User: The target is an archaeal DUF3795 domain-containing protein: MSNLFSPCGINCAACPWYKGEMEPQCAGCYAVEGKPFWGTCEAFSCAAEHGVEHCGLCSDFPCREFMTRYDPREGPENALMRAGLLAYRAKYGDEEALELLEKAESYEKPE

The starting binder is a nanobody: QVQLVESGGGVVQPGRSLRLSCAASGFTSRVVVMGWYRQAPGKQRELVARININDGETNYADSVKGRFTISRDNSKNTMYLQMNSLKPEDTAVYYCAAFEGYRELPPLPHWGQGTQVTVSS

Structure prediction before any mutation:
């Protein structure tokens, strides 16, 4: 399975820590078993406890805990995007989800 | 917004010690990690030491293990780097860093302006 997704829908391919643009480089959530250098990840622990690879596969998804898990300074857009990605990933798999993310990152709007 | 000011740099002879300080203002509960980085002329900025704010766990670059110690004041607005047994290869600009995160989201860095440390005969 790809290490480019986290259980909570963070896109590691776009993350400067995963890409090695900053020290220390993050090896991805599964490689560090939910313990990135900045602390223990509650979402990783929750997914593991429910026996699912990511939150989108949980029978309670989308749960209130997930949908309110956004930075209040930035607002809920990130949580909505991650939820959509995880729902798509759960239904169509990692490869299709990655393809859509790559398209979004390089998208040029028509003039 | 977190603002960081380093102090304590200078010129010292090999084998001597220095203590760097990093005064933080605008410090919030969102700061999850603090650390010291350094950059020598012609080199990339490298990690020296970091401390996890929530559990106090520290980590050091191999080149400084046993010689340098990162710590925080109980007031939590000042971080220190005790540098013992200094070597010429420790010569660099030293930067304080603070990383603001929110739960599992990857943190965002804030940097100080740097303080020069020069170790020479």
């Amino acid at each position: 399975m790809s290490n480019l997704f986290s259980p909570c829908g963070i896109n590691c391919a776009a993350c400067p820590w995963y890409k090695g643009e900053m020290e220390p480089q993050c090896a991805g959530c599964y490689a560090v078993e939910g313990k990135p250098f900045w602390g223990t990840c509650e979402a990783f622990s929750c997914a593991a406890e429910h026996g699912v690879e990511h939150c989108g596969l949980c029978s309670d998804f989308p749960c209130r805990e997930f949908m309110t898990r956004y930075d209040p300074r930035e607002g809920p857009e990130n949580a909505l995007m991650r939820a959509g990605l995880l729902a798509y990933r759960a239904k169509y798999g990692d490869e299709e989800a990655l393809e859509l993310l790559e398209k979004a990152e390089s998208y040029e709007k028509p003039e | 917004q977190v603002q960081l000011v380093e102090s304590g740099g200078g010129v010292v002879q090999p084998g001597r010690s220095l203590r760097l300080s990093c005064a933080a203002s605008g410090f919030t509960s969102r700061v999850v990690v603090m650390g010291w980085y350094r950059q020598a002329p012609g080199k990339q900025r490298e990690l020296v030491a970091r401390i996890n704010i929530n559990d106090g766990e520290t980590n050091y670059a191999d080149s400084v293990k046993g010689r340098f110690t990162i710590s925080r004041d109980n007031s939590k607005n000042t971080m220190y780097l005790q540098m013992n047994s200094l070597k010429p290869e420790d010569t660099a600009v030293y930067y304080c860093a603070a990383f603001e995160g929110y739960r599992e989201l990857p943190p965002l860095p804030h940097w100080g302006q740097g303080t020069q440390v020069t170790v020479s005969s």

What is the site like?

Advisor: It is mostly loops, with aromatic target residues such as W17, F37 and W38 and a charge-rich stretch from R69 to E74. The starting nanobody has no reliable placement on it. Structures and outcomes here all come from computer prediction, with nothing measured in a lab. Numbering runs sequentially along each chain, without an antibody scheme.

User: Is R50W, in the binder's CDR2, predicted to make it stick better?

Advisor: Yes, predicted binding improves greatly. The binder now takes a defined pose, with W50 lying against target E23 and P24 and hydrogen bonding to E23. The broad indole ring probably suits that surface better than a flexible arginine. This becomes the best design so far.

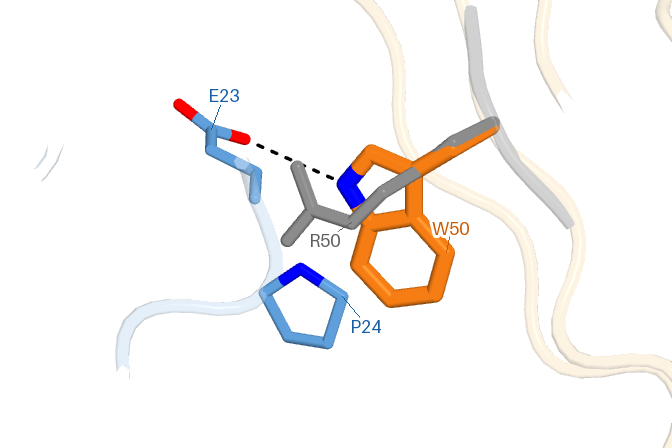
R50W is shown with the old side chain gray, the new one orange, and target E23 and P24 blue. Here and below, any dashes link polar atoms that lie close in one sampled model; only those that persist from model to model count as bonds in the text.

User: Could W50N+L108E, in CDR2 and CDR3, give a tighter hold?

Advisor: No, the modelled hold is looser. The pose shifts, and N50 meets target F37 instead of E23 and P24. Binder L108 rests against target D71, R73 and E74, whereas E108 finds no lasting partner, perhaps repelled by the acidic residues. Either substitution could be responsible.

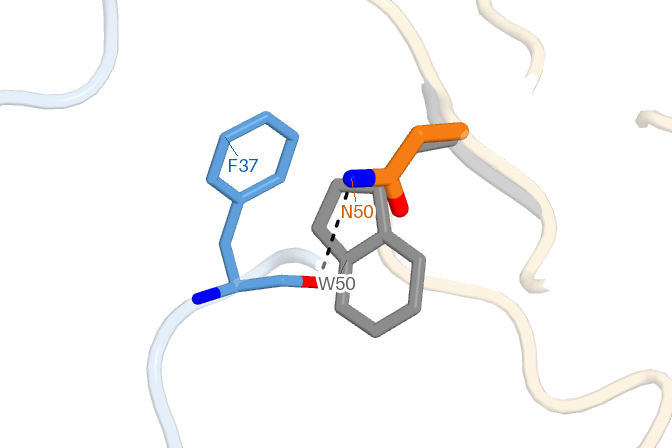
W50N is shown with target F37.

User: What's the likely effect of E104K+P106Q in CDR3?

Advisor: Likely a large loss in binding, with no dependable pose. The pair removes binder E104's salt bridge to target R69 and P106's fit against target I10, C15 and W38. Charge reversal and a floppier loop may both contribute.

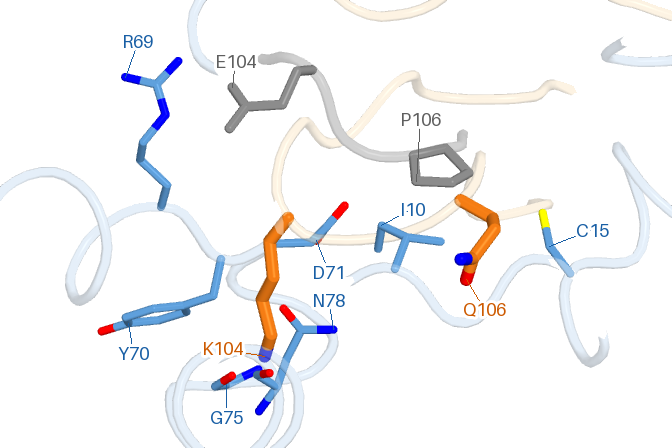
E104K+P106Q is laid onto the earlier pose, near target I10, C15 and R69.

User: Is L105V, in CDR3, a gain-of-affinity substitution?

Advisor: No, it reduces predicted affinity. Binder L105 nestles against target I10, Y70 and R82 and makes a backbone hydrogen bond to W38. Valine only grazes its neighbours, suggesting it is too short to fill the space.

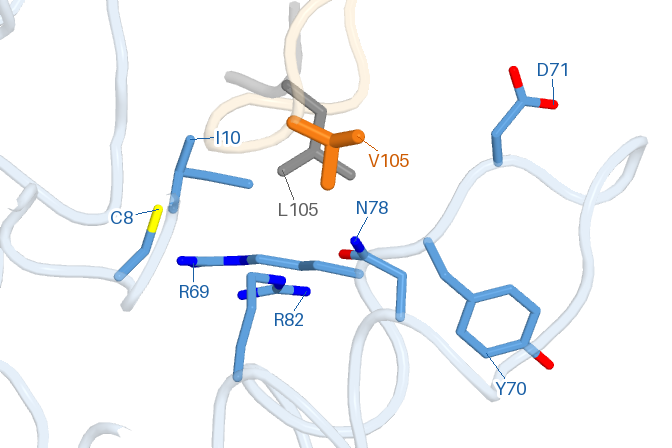
L105V is shown among target I10, Y70, N78 and R82.

User: Does P107W, in the same loop, strengthen or weaken the complex?

Advisor: It greatly weakens the modelled complex, leaving the binder's placement uncertain. Binder P107 sits among target W17, F37 and W38, with a backbone hydrogen bond to W17. Tryptophan probably cannot copy the fit of that compact ring.

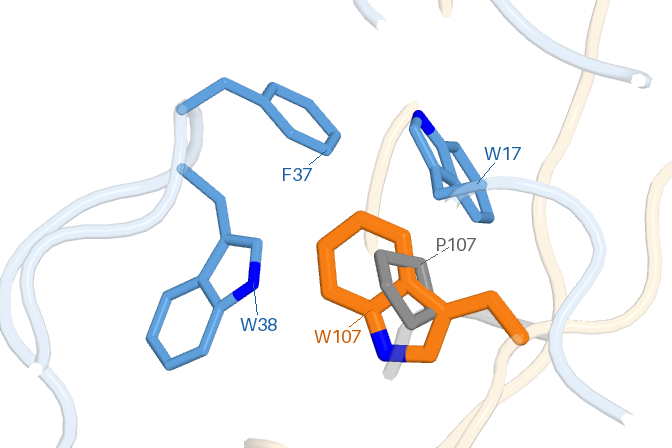
P107W is shown beside target W17, F37 and W38.

User: Does W50R+F99H, in CDR2 and CDR3, make the binder stick better?

Advisor: No, predicted binding is much worse. Binder R50 still meets target E23 and P24 but lacks the hydrogen bond, while H99 keeps phenylalanine's contacts with target W17 and M22. Undoing the first step could account for the drop, so the part F99H plays is unclear.

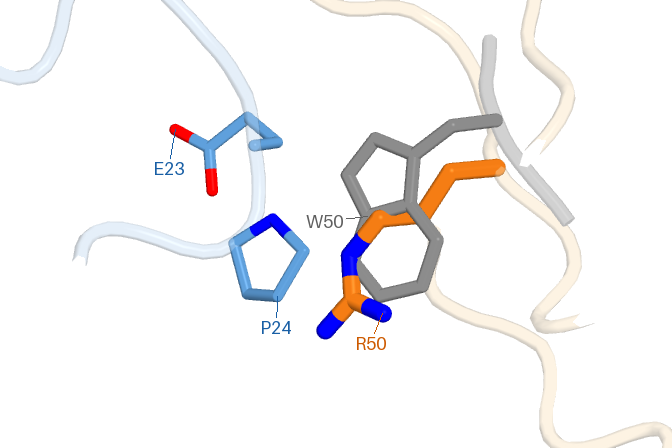
W50R is shown with target E23 and P24.

User: Could P107G give the binder a tighter hold?

Advisor: No, the expected hold is far looser, and no clear pose emerges. Glycine has no side chain to offer target W17, F37 and W38, and it probably frees a backbone that proline holds in shape.

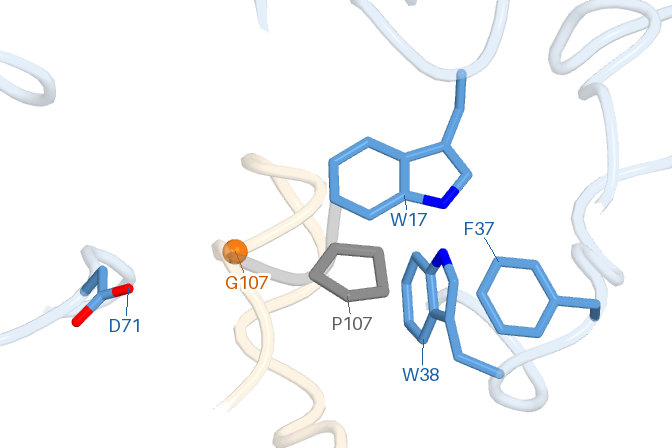
P107G is shown near target W17, F37, W38 and D71.

User: What's the likely effect of P107V?

Advisor: Likely a loss in binding. The binder shifts, and of proline's aromatic partners on the target, V107 only brushes W17. A small hydrophobic side chain apparently cannot stand in for the ring.

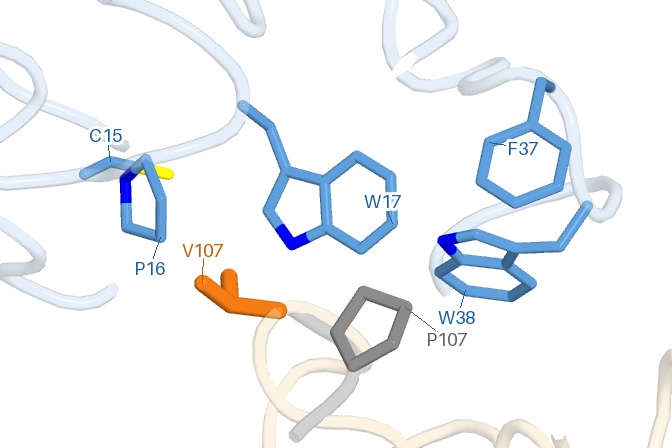
P107V is shown with target W17, F37 and W38.

User: Is Y102Q, in CDR3, a gain-of-affinity substitution?

Advisor: No, computed affinity falls sharply, and the pose becomes uncertain. Binder Y102 lies along target Y70, D71 and P72. Aromatic rings often pair well with proline, and glutamine probably lacks the broad face needed here.

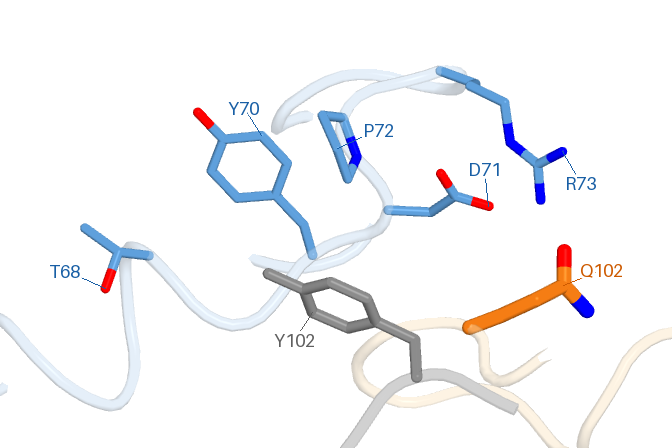
Y102Q is shown beside target Y70, D71 and P72.

User: Does L105I+P107A strengthen or weaken the complex?

Advisor: It is predicted to weaken it severely, with no trustworthy placement left. The pair alters both the leucine against target I10, Y70 and R82 and the proline against target W17, F37 and W38. Both positions stay hydrophobic, so shape seems to matter, though their effects cannot be separated.

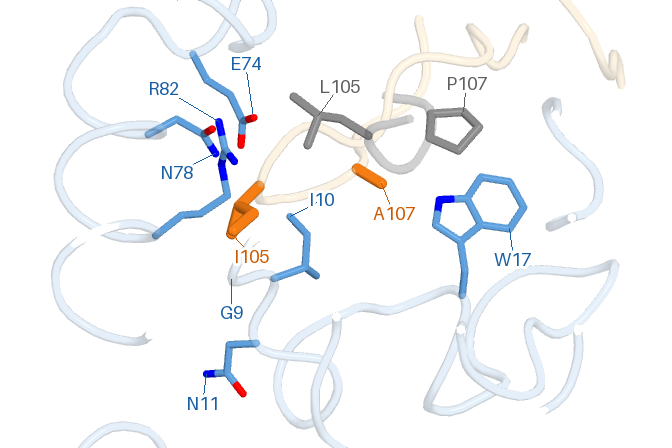
L105I+P107A is laid onto the earlier pose, near target I10, W17 and R82.

User: Does E100R+R103W, in CDR3, make the binder stick better?

Advisor: No, predicted binding is worse. The pose moves, and binder position 100 loses its backbone hydrogen bond to target R73. Binder W103 still touches target R69 but gives up arginine's salt bridges to E42 and E65. Poorer charge matching at either position may be the cause.

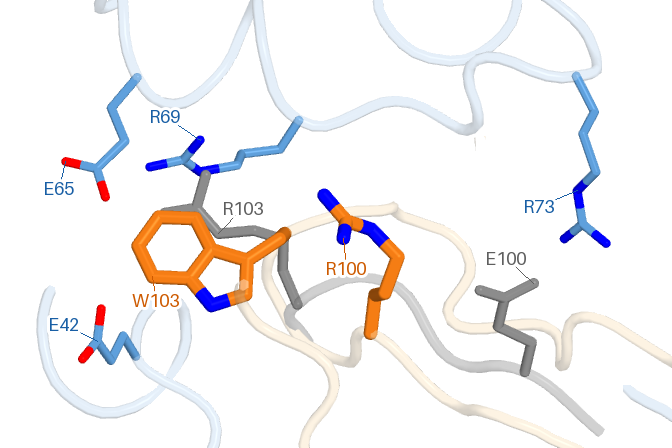
E100R+R103W is shown with target E42, E65, R69 and R73.

User: Could G101T, also in CDR3, give a tighter hold?

Advisor: Yes, the modelled hold is tighter. Glycine has no lasting contact, and threonine only skims target W38. Elsewhere, binder R103 and P109 gain backbone hydrogen bonds to target R69 and R73, respectively, while binder E104 loses its salt bridge and L105 its backbone hydrogen bond. Threonine may act by reshaping the loop. G101T joins R50W in the best design so far.

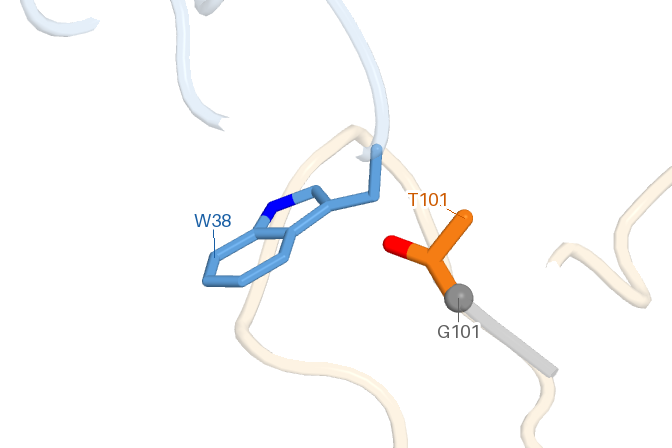
G101T is shown beside target W38.

User: What's the likely effect of W50R alone on that design?

Advisor: Likely a loss in binding. Arginine lies against target M22 and E23, without tryptophan's P24 contact or hydrogen bond to E23. This supports the ring's value in the new background too.

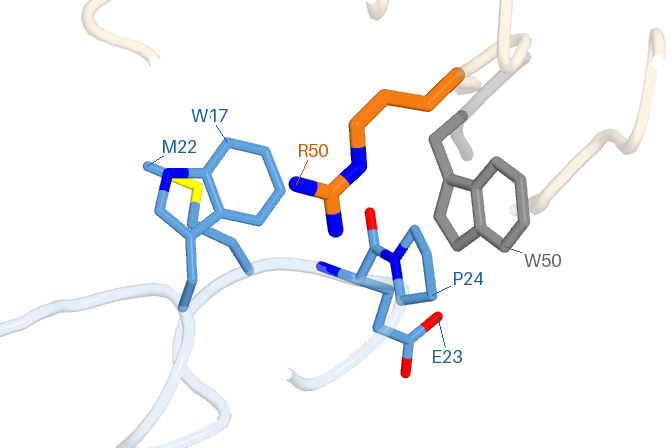
W50R is shown near target W17, M22, E23 and P24.

User: Is L105D a gain-of-affinity substitution?

Advisor: No, predicted affinity drops steeply. Aspartate forms a salt bridge with target R69 but gives up leucine's packing against R69 and Y70. The new charge pair apparently cannot repay the lost hydrophobic contact.

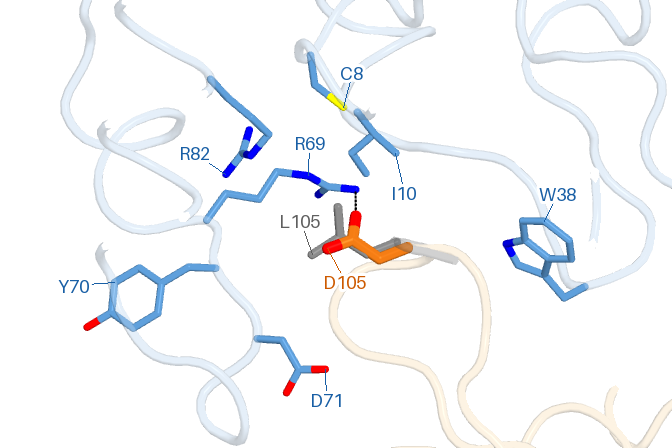
L105D is shown among target I10, R69, Y70 and R82.

User: Does L108Q strengthen or weaken the complex?

Advisor: It weakens the computed complex. Glutamine makes only glancing contact with target D71 and E74, and leucine's packing and backbone hydrogen bond with R73 disappear. A neutral polar side chain seems to offer little in exchange.

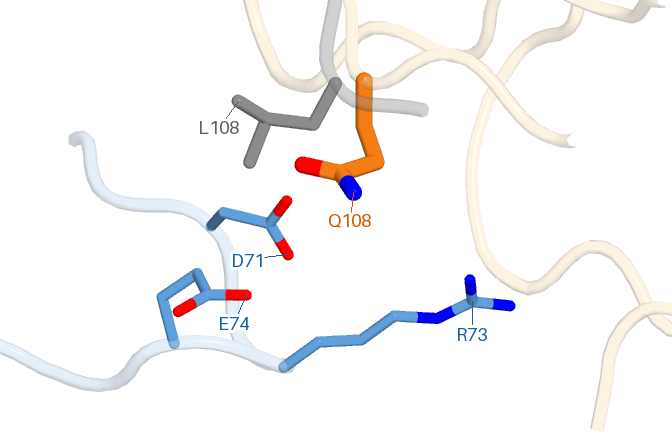
L108Q is shown with target D71, R73 and E74.

User: Does V33L+N52I, in CDR1 and CDR2, make the binder stick better?

Advisor: Yes, predicted binding improves. Binder V33 reaches only target F37, whereas L33 also reaches W17 and P24. Binder I52 settles against F37, where asparagine has no stable contact. Fuller hydrophobic coverage probably outweighs the loss of binder W50's hydrogen bond to target E23, though neither substitution can be credited alone. Both carry forward into the best design so far.

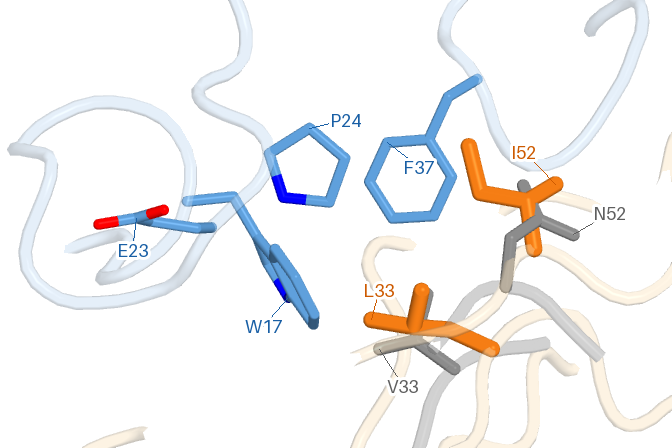
V33L+N52I is shown with target W17, E23, P24 and F37.

User: Could L33F give the binder a tighter hold?

Advisor: No, a looser hold is expected. Phenylalanine keeps target W17 and F37 but loses P24. Its rigid ring may follow this surface less closely than leucine does.

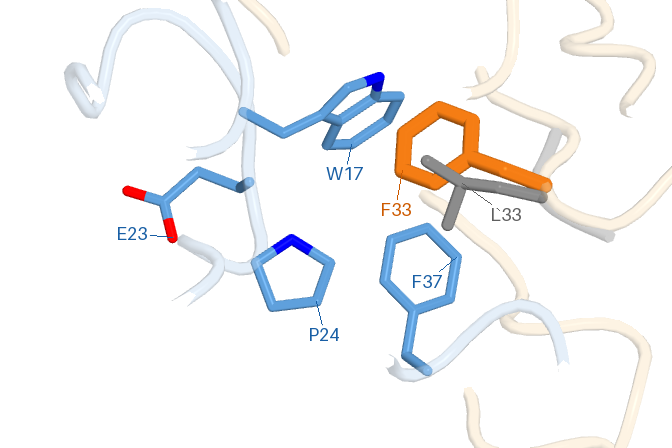
L33F is shown near target W17, P24 and F37.

User: What's the likely effect of E100D+L108H?

Advisor: Likely no real change. Binder D100 makes a salt bridge with target R73 in place of a backbone hydrogen bond, and H108 hydrogen bonds to target D71 and E74. Meanwhile, binder positions 108 to 110 lose contacts with R73. The gains and losses may cancel, and the pair is not kept.

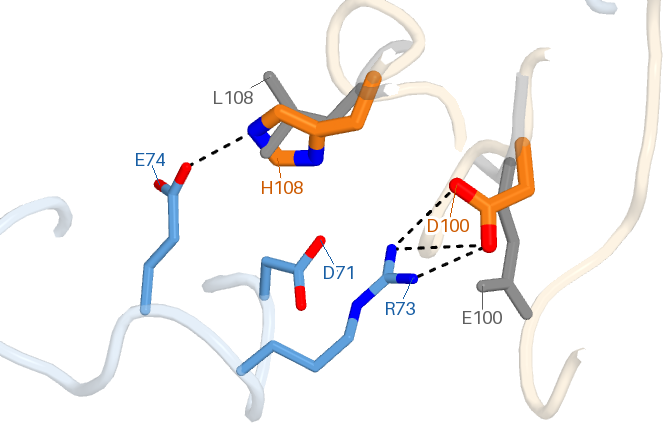
E100D+L108H is shown with target D71, R73 and E74.

User: Is L108R a gain-of-affinity substitution?

Advisor: No, predicted affinity is about the same. Arginine forms salt bridges with target D71 and E74 but lacks leucine's contacts with R73. It looks like an even trade, and leucine stays.

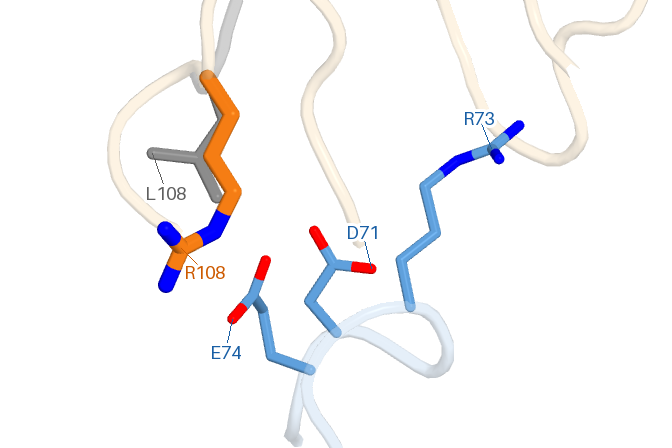
L108R is shown beside target D71, R73 and E74.

User: Which design ranks best overall?

Advisor: The one carrying V33L+R50W+N52I+G101T, which ranks far above the start and has a confidently predicted interface.

Its sequence is: QVQLVESGGGVVQPGRSLRLSCAASGFTSRVVLMGWYRQAPGKQRELVAWIIINDGETNYADSVKGRFTISRDNSKNTMYLQMNSLKPEDTAVYYCAAFETYRELPPLPHWGQGTQVTVSS

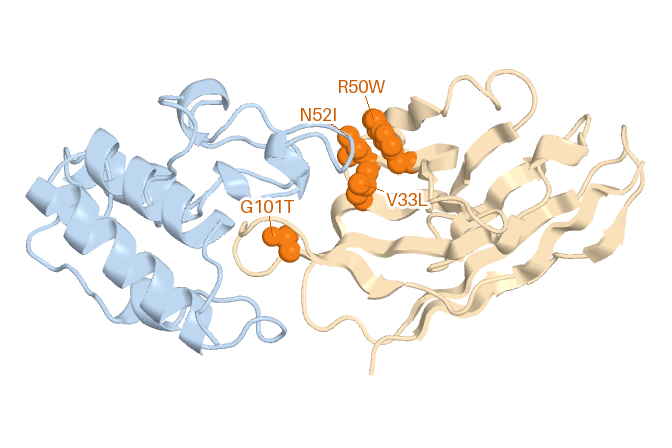
The whole complex is shown with the target pale blue, the binder pale orange, and side chains that differ from the start as orange spheres.

User: What does this target want from a binder?

Advisor: The predictions favor a CDR3 that carries most of the interface: aromatic Y102 against target P72, leucine at 105 against target I10, R69 and Y70, and prolines at 106 and 107 around target W38. Binder R103 pairs with target E65, and E104 makes a backbone hydrogen bond to W38, although positions 103, 104 and 106 are only changed alongside others. Threonine is preferred to glycine at 101, possibly for loop shape.

On the target patch formed by W17, M22, P24 and F37, they favor well-fitted hydrophobic side chains: binder W50, and L33 together with I52, with F99 alongside. Binder position 108 is more tolerant, accepting either leucine or an arginine that complements target D71 and E74.

They argue against replacing binder P107, putting glutamine at 102 or 108, shortening L105 or making it acidic, and placing arginine at 50 or phenylalanine at 33. Overall, they favor close packing and a preserved loop shape over new salt bridges gained at the cost of those contacts.